# Mutating a minibinder against a SprT family metalloprotease

The target is a bacterial zinc-dependent metalloprotease of the SprT family.

Target sequence: MKLVNVPISLQQAIMNTLQQKLQQANLYLNRDFPEPTINYRQRGTTAGSAYIKNWEIRLNPVLLIENQQTFIDEVVPHELAHLLVYRYFGKVPPHGKQWRWMMEKVLNVPGHEHTL

Starting minibinder sequence: MKLTKKQIKEIKKEEKELGIDPKNPSSSEVIGFKLFIELIEKGKVDKELVENIKEGLELVKEYEKNEDVYASAVNKKFKKVYKLVLKLLKKNK

Predicted starting complex, target first:
């Protein structure tokens, strides 16, 4: 897999967003979920993916570089929600009511998926 | 490398035929596809974007073997879209 350069400042902004959203979830749910790892190994037309066993988020750097604010505002919370839903509810449909609740109520991310 | 408006419409049609519910789509896949189409429409089809799609096809094979990836079901459906994109890009090379 070919490496794609993601500026360090962008990586820091992404990590800051993850940490802020995780703190929101921990406070809202009265939990102490561990911080996932983030890497930039996602490819194709998918913006990101959540790897449950590894507690890992993969982001698509090719799409990220051209769409930085969308990744910060929407993609990072989306993938975090997958990990949190699994840990909090167990195995449920990935984009069902539990995931939507996590996004909208716990992470306070609007339903942008409906407009995109 | 450039894609014509007709070719872009063909790619969009193939994505719609995947049966992804537009009212409740996966936001990661919907976001990613829309961002990808925007890059193509702006004429930003470079070597890096082509390699991105080729590597995406390889990741579909990994997703088929790894049940721990929440994006995997939708990514399997996107295999046909990736092949179409690569075919059209080679045709216009």
């Amino acid at each position: 897999m070919k490496l794609v350069n993601v500026p360090i400042s962008l990586q820091q902004a992404i990590m800051n967003t993850l940490q802020q959203k995780l703190q929101q979830a921990n406070l809202y749910l009265n939990r102490d979920f561990p911080e996932p790892t983030i890497n930039y190994r996602q490819r194709g037309t998918t913006a990101g993916s959540a790897y449950i066993k590894n507690w890992e988020i993969r982001l698509n750097p090719v799409l990220l570089i051209e769409n930085q604010q969308t990744f910060i505002d929407e993609v990072v919370p989306h993938e975090l929600a997958h990990l949190l839903v699994y840990r909090y509810f167990g195995k449920v449909p990935p984009h069902g009511k539990q995931w939507r609740w996590m996004m909208e109520k716990v992470l306070n991310v609007p339903g942008h998926e409906h407009t995109l | 490398m450039k894609l014509t408006k007709k070719q872009i419409k063909e790619i969009k049609k193939e994505e719609k035929e995947l049966g992804i519910d537009p009212k409740n789509p996966s936001s990661s896949e919907v976001i990613g596809f829309k961002l990808f189409i925007e890059l193509i429409e702006k004429g930003k089809v470079d070597k890096e974007l082509v390699e991105n799609i080729k590597e995406g096809l390889e990741l579909v094979k990994e997703y088929e073997k790894n049940e721990d990836v929440y994006a995997s079901a939708v990514n399997k459906k996107f295999k046909k879209v990736y092949k179409l994109v690569l075919k059209l890009l080679k045709k216009n090379k």

All structures and binding changes described here are computed predictions, not laboratory measurements.

## K34G, E38Y and Y70I

What happens when K34G and E38Y in the binder's helix 2 accompany the loop mutation Y70I?

Prediction: The variant is expected to bind far more weakly. Originally, binder Lys34 rests on target Leu116, Glu38 grazes target Asn67, and Tyr70 lies against target Ile52, His82 and Pro94. The variant cannot be placed reliably, and no single mutation can be blamed.

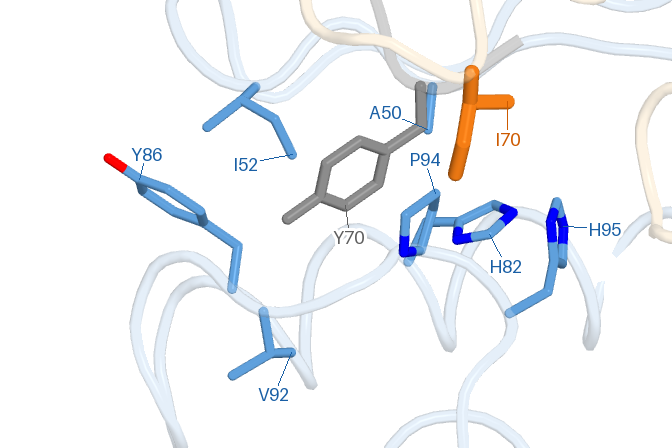
Y70I, overlaid on the earlier pose near target Ile52, His82 and Pro94, with the old side chain gray, the new one orange and target residues blue. Each close-up shows one of several predicted models, with close polar atoms joined by dashes; the text follows the consensus of the predictions, so the two can differ.

## D21G, D68N and Y70I

How does Y70I fare alongside the loop mutations D21G and D68N?

Prediction: Together they are predicted to boost binding. Binder Asp68 only leaned on target Ile52 and Lys53, whereas Asn68 hydrogen-bonds to their backbones and to target Asn54. Binder Ile70 keeps the tyrosine's packing partners and adds a backbone hydrogen bond with target Ala50. Position 21 makes no lasting contact, and binder Asn75 loses its bond to target Thr46.

Better backbone pairing may explain the gain, although no mutation is isolated. This variant becomes the parent sequence.

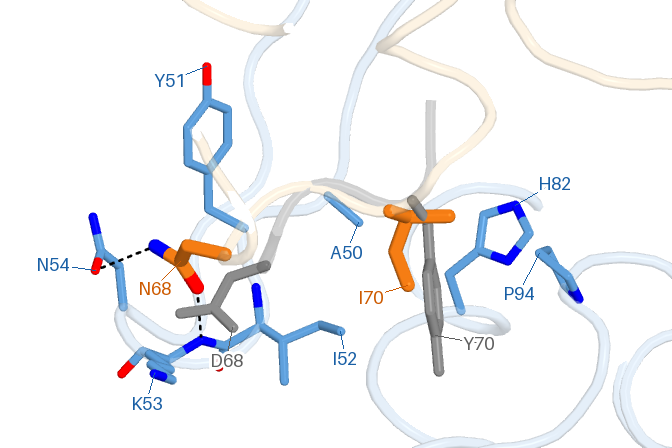
Y70I and D68N beside target Ala50 through Asn54, His82 and Pro94.

## K44D

What does reversing a loop charge with K44D do?

Prediction: It is expected to reduce affinity sharply. Binder Lys44 forms a salt bridge with target Glu66, which aspartate cannot replace and may repel. Backbone hydrogen bonds to target Gly44 and Thr45 also disappear.

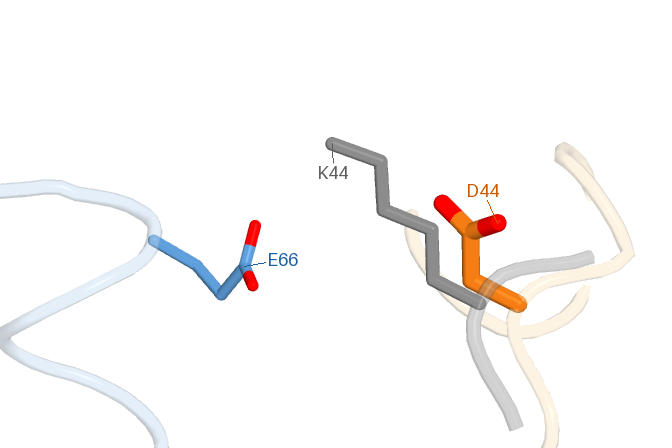
K44D near target Glu66.

## L59Q

What if L59Q puts a polar side chain in helix 3?

Prediction: Modelled binding is essentially unchanged, so the parent sequence stays. Like leucine, binder Gln59 contacts target Met1, Gln42 and Arg43, and it adds hydrogen bonds to target Arg41 through Arg43. These may only repay the cost of stripping water from the amide.

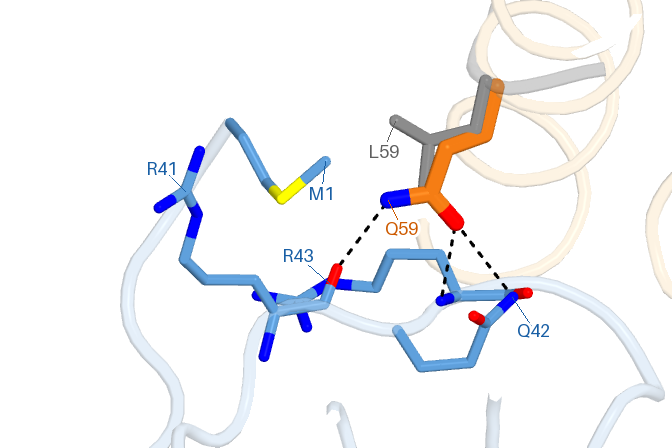
L59Q among target Met1, Arg41, Gln42 and Arg43.

## F33R, E51F and L59V

How do F33R, E51F and L59V combine across helices 2 and 3?

Prediction: The variant greatly underperforms in silico. Binder Arg33 keeps the backbone bond to target Thr45 but loses the ring's packing. The shorter Val59 retains target Arg43 but not Met1 or Gln42, and binder position 51 remains peripheral. Lost packing is a plausible cause, with each mutation's share unknown.

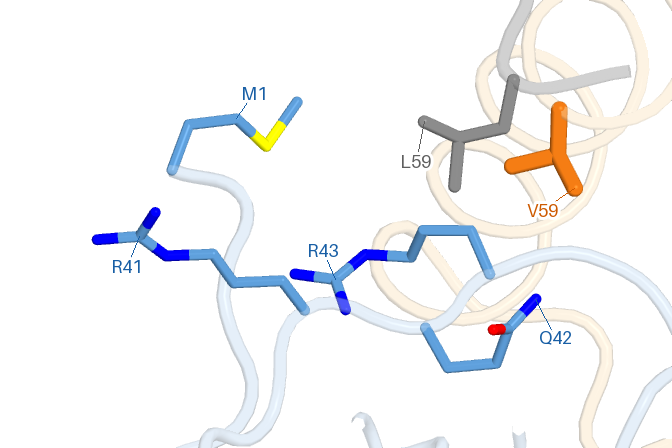
L59V with target Met1 and Arg41 through Arg43.

## N24S, L35R and Y82E

What follows from N24S in a loop, L35R in helix 2 and Y82E in helix 4?

Prediction: The predicted effect is strongly negative. In the parent sequence, Leu35 nestles against target Asn67, Thr70 and Phe71, Tyr82 covers target Gly44 and Thr45, and binder Asn24 has no stable partner. Charges may suit those packed sites poorly, but the variant yields no dependable complex to inspect.

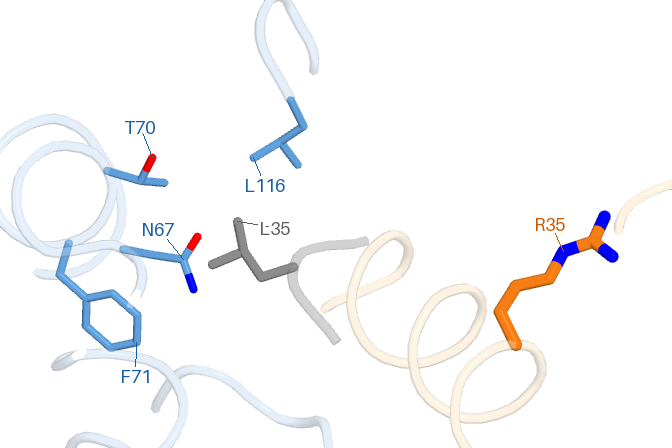
L35R, superimposed on the earlier pose, near target Asn67, Thr70 and Phe71.

## E38V

How does helix 2 respond to E38V?

Prediction: The mutation is predicted to diminish binding greatly. Binder Glu38 only brushes target Asn67, and valine makes no lasting contact, so local interactions explain little. Helix 3 loses contacts too, perhaps because valine, a poorer helix former, shifts the fold.

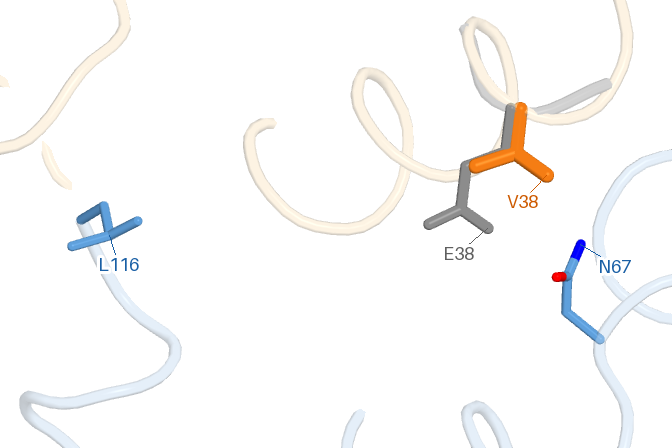
E38V near target Asn67 and Leu116.

## I31Y, F36M and L88Y

What about I31Y and F36M in helix 2, with L88Y in helix 4?

Prediction: Much weaker binding is expected. Binder Ile31 and Phe36 touch target Val75 and Thr45 respectively, while binder Leu88 has no regular contact. Added bulk at 31 or the missing ring at 36 could be responsible, but the variant's placement is uncertain.

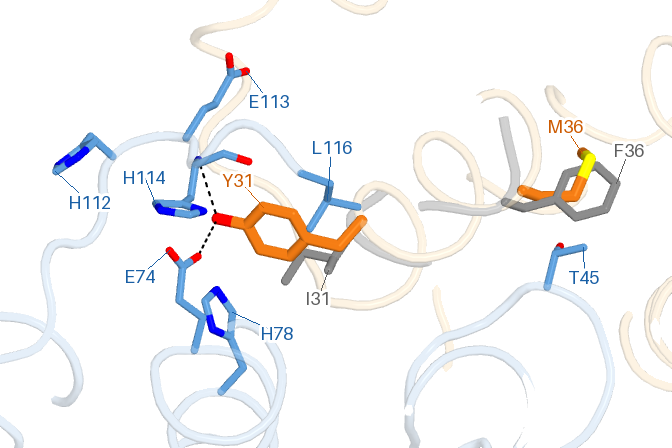
I31Y and F36M amid target residues including Thr45, Glu74 and His78.

## E29R, K34R and I70H

Where do E29R and K34R in helix 2 lead when joined by the loop mutation I70H?

Prediction: They are expected to reduce affinity substantially. Binder Arg29 meets target Thr46, and Arg34 forms a salt bridge with target Glu74. However, binder His70 loses the backbone bond to target Ala50 and the packing against target Ile52, His82 and Pro94. That loss probably outweighs the additions, though I70H is not tested alone.

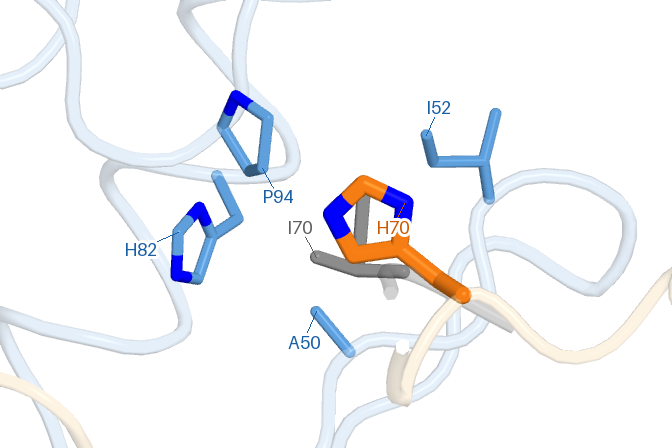
I70H with target Ala50, Ile52, His82 and Pro94.

## N52Q

What difference does one extra methylene, N52Q, make in helix 3?

Prediction: The variant is predicted to bind far more weakly. Binder Asn52 fits against target Arg43, Gly44 and Val62, hydrogen-bonding to target Gly44 and Asn60. Glutamine retains a bond to Gly44 but loses the backbone pairing there, along with the Asn60 and Arg43 contacts. The site appears to need the shorter amide.

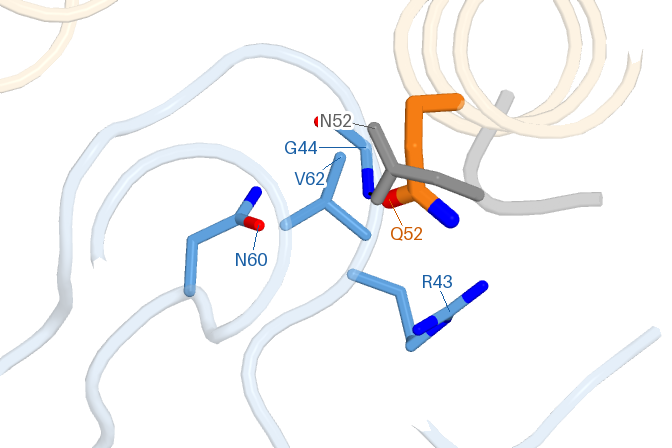
N52Q among target Arg43, Gly44, Asn60 and Val62.

## L49T

And L49T, a turn earlier in that helix?

Prediction: It underperforms by a wide margin in silico. Either side chain merely skims target Val62, which does not explain the drop. Helix 3 contacts with target Lys2, Gln42 and Gly44 are lost, suggesting that leucine helps position the helix.

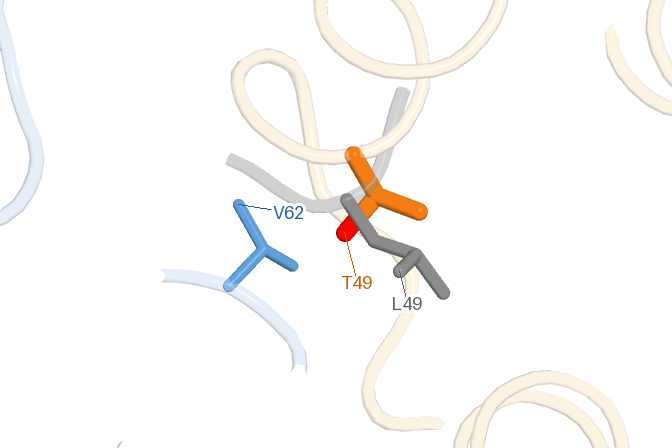
L49T beside target Val62.

## I53H

What comes of I53H, also in helix 3?

Prediction: A large loss of affinity is expected. Binder Ile53 sits against target Gly44, where the lack of a side chain allows close approach. A polar ring may fit poorly there, although no trustworthy pose shows this.

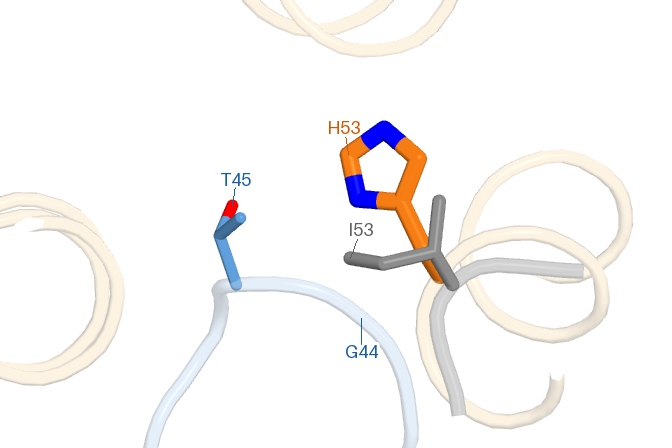
I53H near target Gly44 and Thr45.

## Y82N

How does Y82N in helix 4 compare with the parent sequence?

Prediction: It is predicted to diminish binding severely. Binder Tyr82 covers target Gly44 and Thr45 and bonds to the latter's backbone. Asparagine still hydrogen-bonds to Thr45 but loses the packing, suggesting that the ring's surface matters.

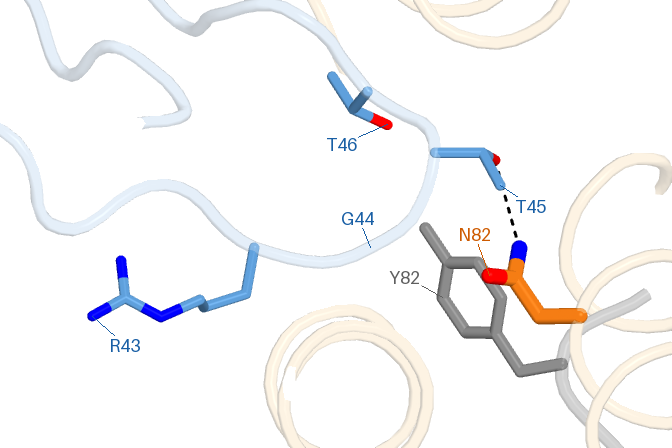
Y82N alongside target Arg43 through Thr46.

## F33M, L35I and E51M

What do F33M, L35I and E51M do to helices 2 and 3?

Prediction: The predicted effect on binding is negative. Binder Met33 preserves the contacts with target Thr45, while Met51 gives up a faint touch on target Lys2. Binder Ile35 trades target Thr70 and Phe71 for Leu63. Its different branching may be the cost, though the mutations are not separated.

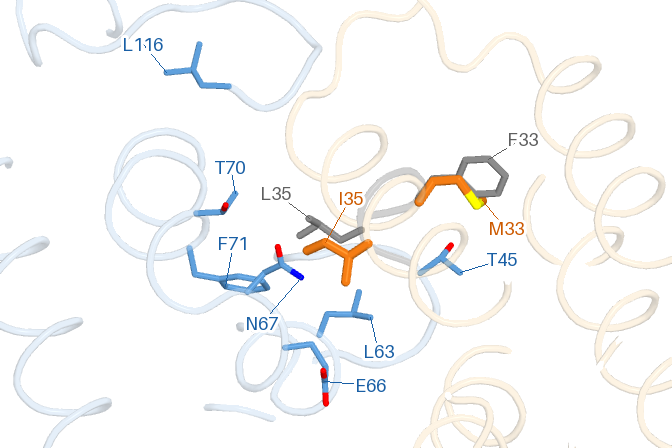
L35I and F33M near target Thr45, Leu63, Asn67, Thr70 and Phe71.

## P25L

What if P25L replaces a loop proline?

Prediction: The predicted effect is neutral, and proline stays. Leucine loses the contact that binder Pro25 makes with target His95, and some contacts of binder Leu59 and Asn68 go too. Why these losses cost so little is unclear.

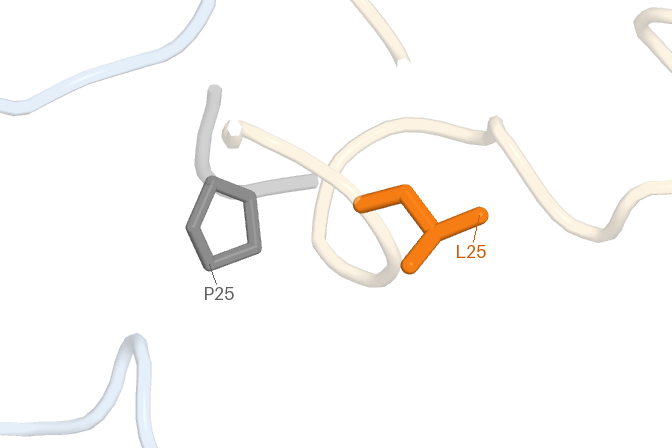
P25L, with the old binder overlaid on the new pose and no target residue close enough to draw.

## F36L

How does the aromatic-to-aliphatic mutation F36L play out in helix 2?

Prediction: The variant is predicted to bind much more weakly. Binder Phe36 presses on target Thr45, and with leucine no reliable arrangement emerges. Since the variant containing F36M behaves similarly, ring shape may matter beyond hydrophobicity.

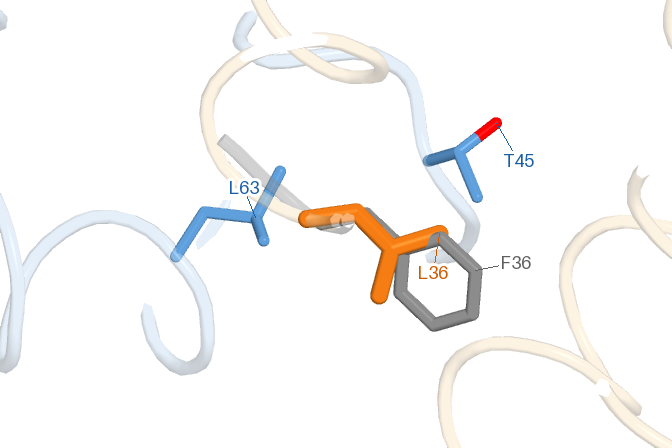
F36L with target Thr45 and Leu63.

## V30D

What happens when V30D adds an acid to helix 2?

Prediction: It is expected to reduce affinity. Neither residue contacts the target consistently, yet binder Asn68 and Ile70 lose backbone bonds to target Ile52 and Ala50. The effect seems indirect.

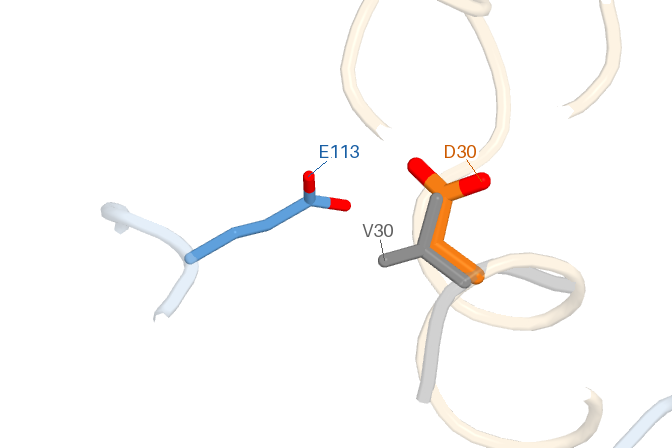
V30D near target Glu113.

## S26Y

What does S26Y, an aromatic substitution in a loop, bring?

Prediction: It is expected to enhance affinity. Like serine, binder Tyr26 touches target His112 and bonds through its backbone to target His78. It also reaches target Trp99 and Gly111, hydrogen-bonding to the glycine's backbone.

This broader contact apparently outweighs losing the backbone bond from binder Ser28 to target His78 and the contact of binder Ile31 with target Val75. The variant becomes the parent sequence.

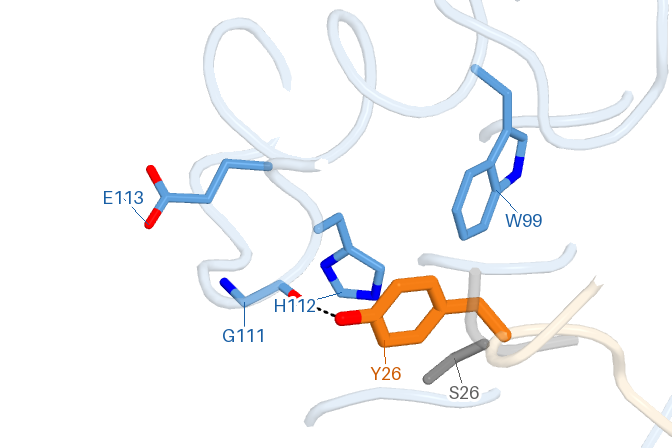
S26Y with target Trp99, Gly111, His112 and Glu113.

## L35E

How does L35E in helix 2 fare?

Prediction: It falls far below the parent sequence in silico. Binder Leu35 lies against target Asn67, Thr70 and Phe71, while the glutamate variant has no credible pose. Together with the variants containing arginine or isoleucine here, this suggests a preference for leucine's nonpolar character and shape.

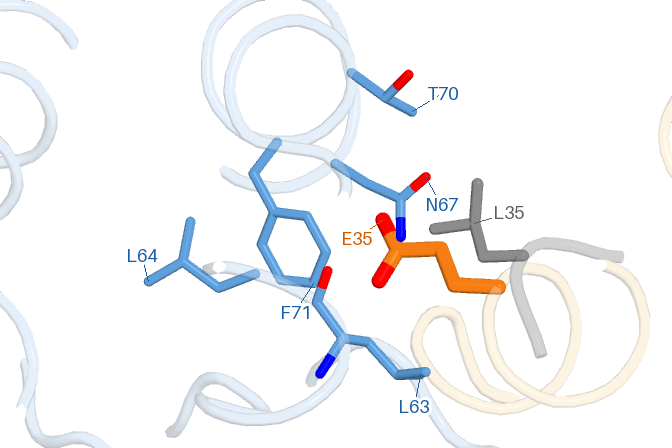
L35E, overlaid on the earlier pose, near target Leu63, Asn67, Thr70 and Phe71.

## The resulting design

The best design carries D21G, S26Y, D68N and Y70I. It is predicted to bind far more tightly than the starting design, with a confidently modelled interface.

Final sequence: MKLTKKQIKEIKKEEKELGIGPKNPYSSEVIGFKLFIELIEKGKVDKELVENIKEGLELVKEYEKNENVIASAVNKKFKKVYKLVLKLLKKNK

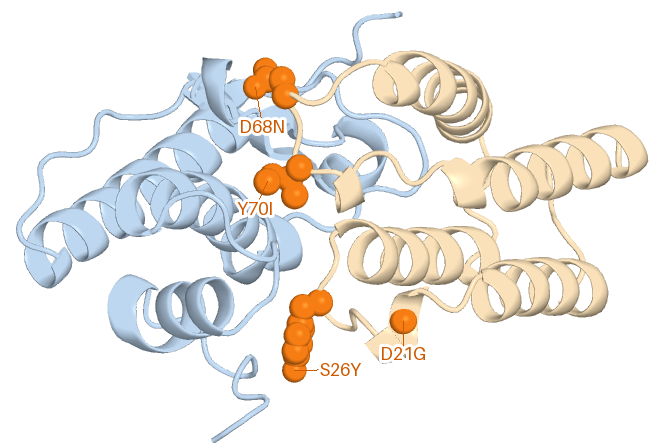
The final complex, with the target pale blue, the binder pale orange and the side chains that differ from the start as orange spheres.

## What does this target want from a binder?

The predictions favor close packing around target Gly44 and Thr45. On the binder, that means a short amide at 52, isoleucine at 53, aromatic rings at 36 and 82, and probably a nonpolar residue at 33. They also favor leucine at 35 against target Phe71 and a positive charge at binder position 44 opposite target Glu66.

In the binder's loops, they favor tyrosine at 26, reaching target Trp99, and Asn68 with Ile70, pairing with the backbone of target Ile52 and Ala50. Binder position 59 accepts leucine or glutamine. Binder Ser28 and Glu55 supply polar contacts but remain untested.

The predictions argue against putting charges at packed sites, removing the rings at 36 and 82, or trading packing for a new polar contact. They also counsel care at binder Val30, Glu38 and Leu49, where mutations reduce expected affinity despite little direct contact with the target.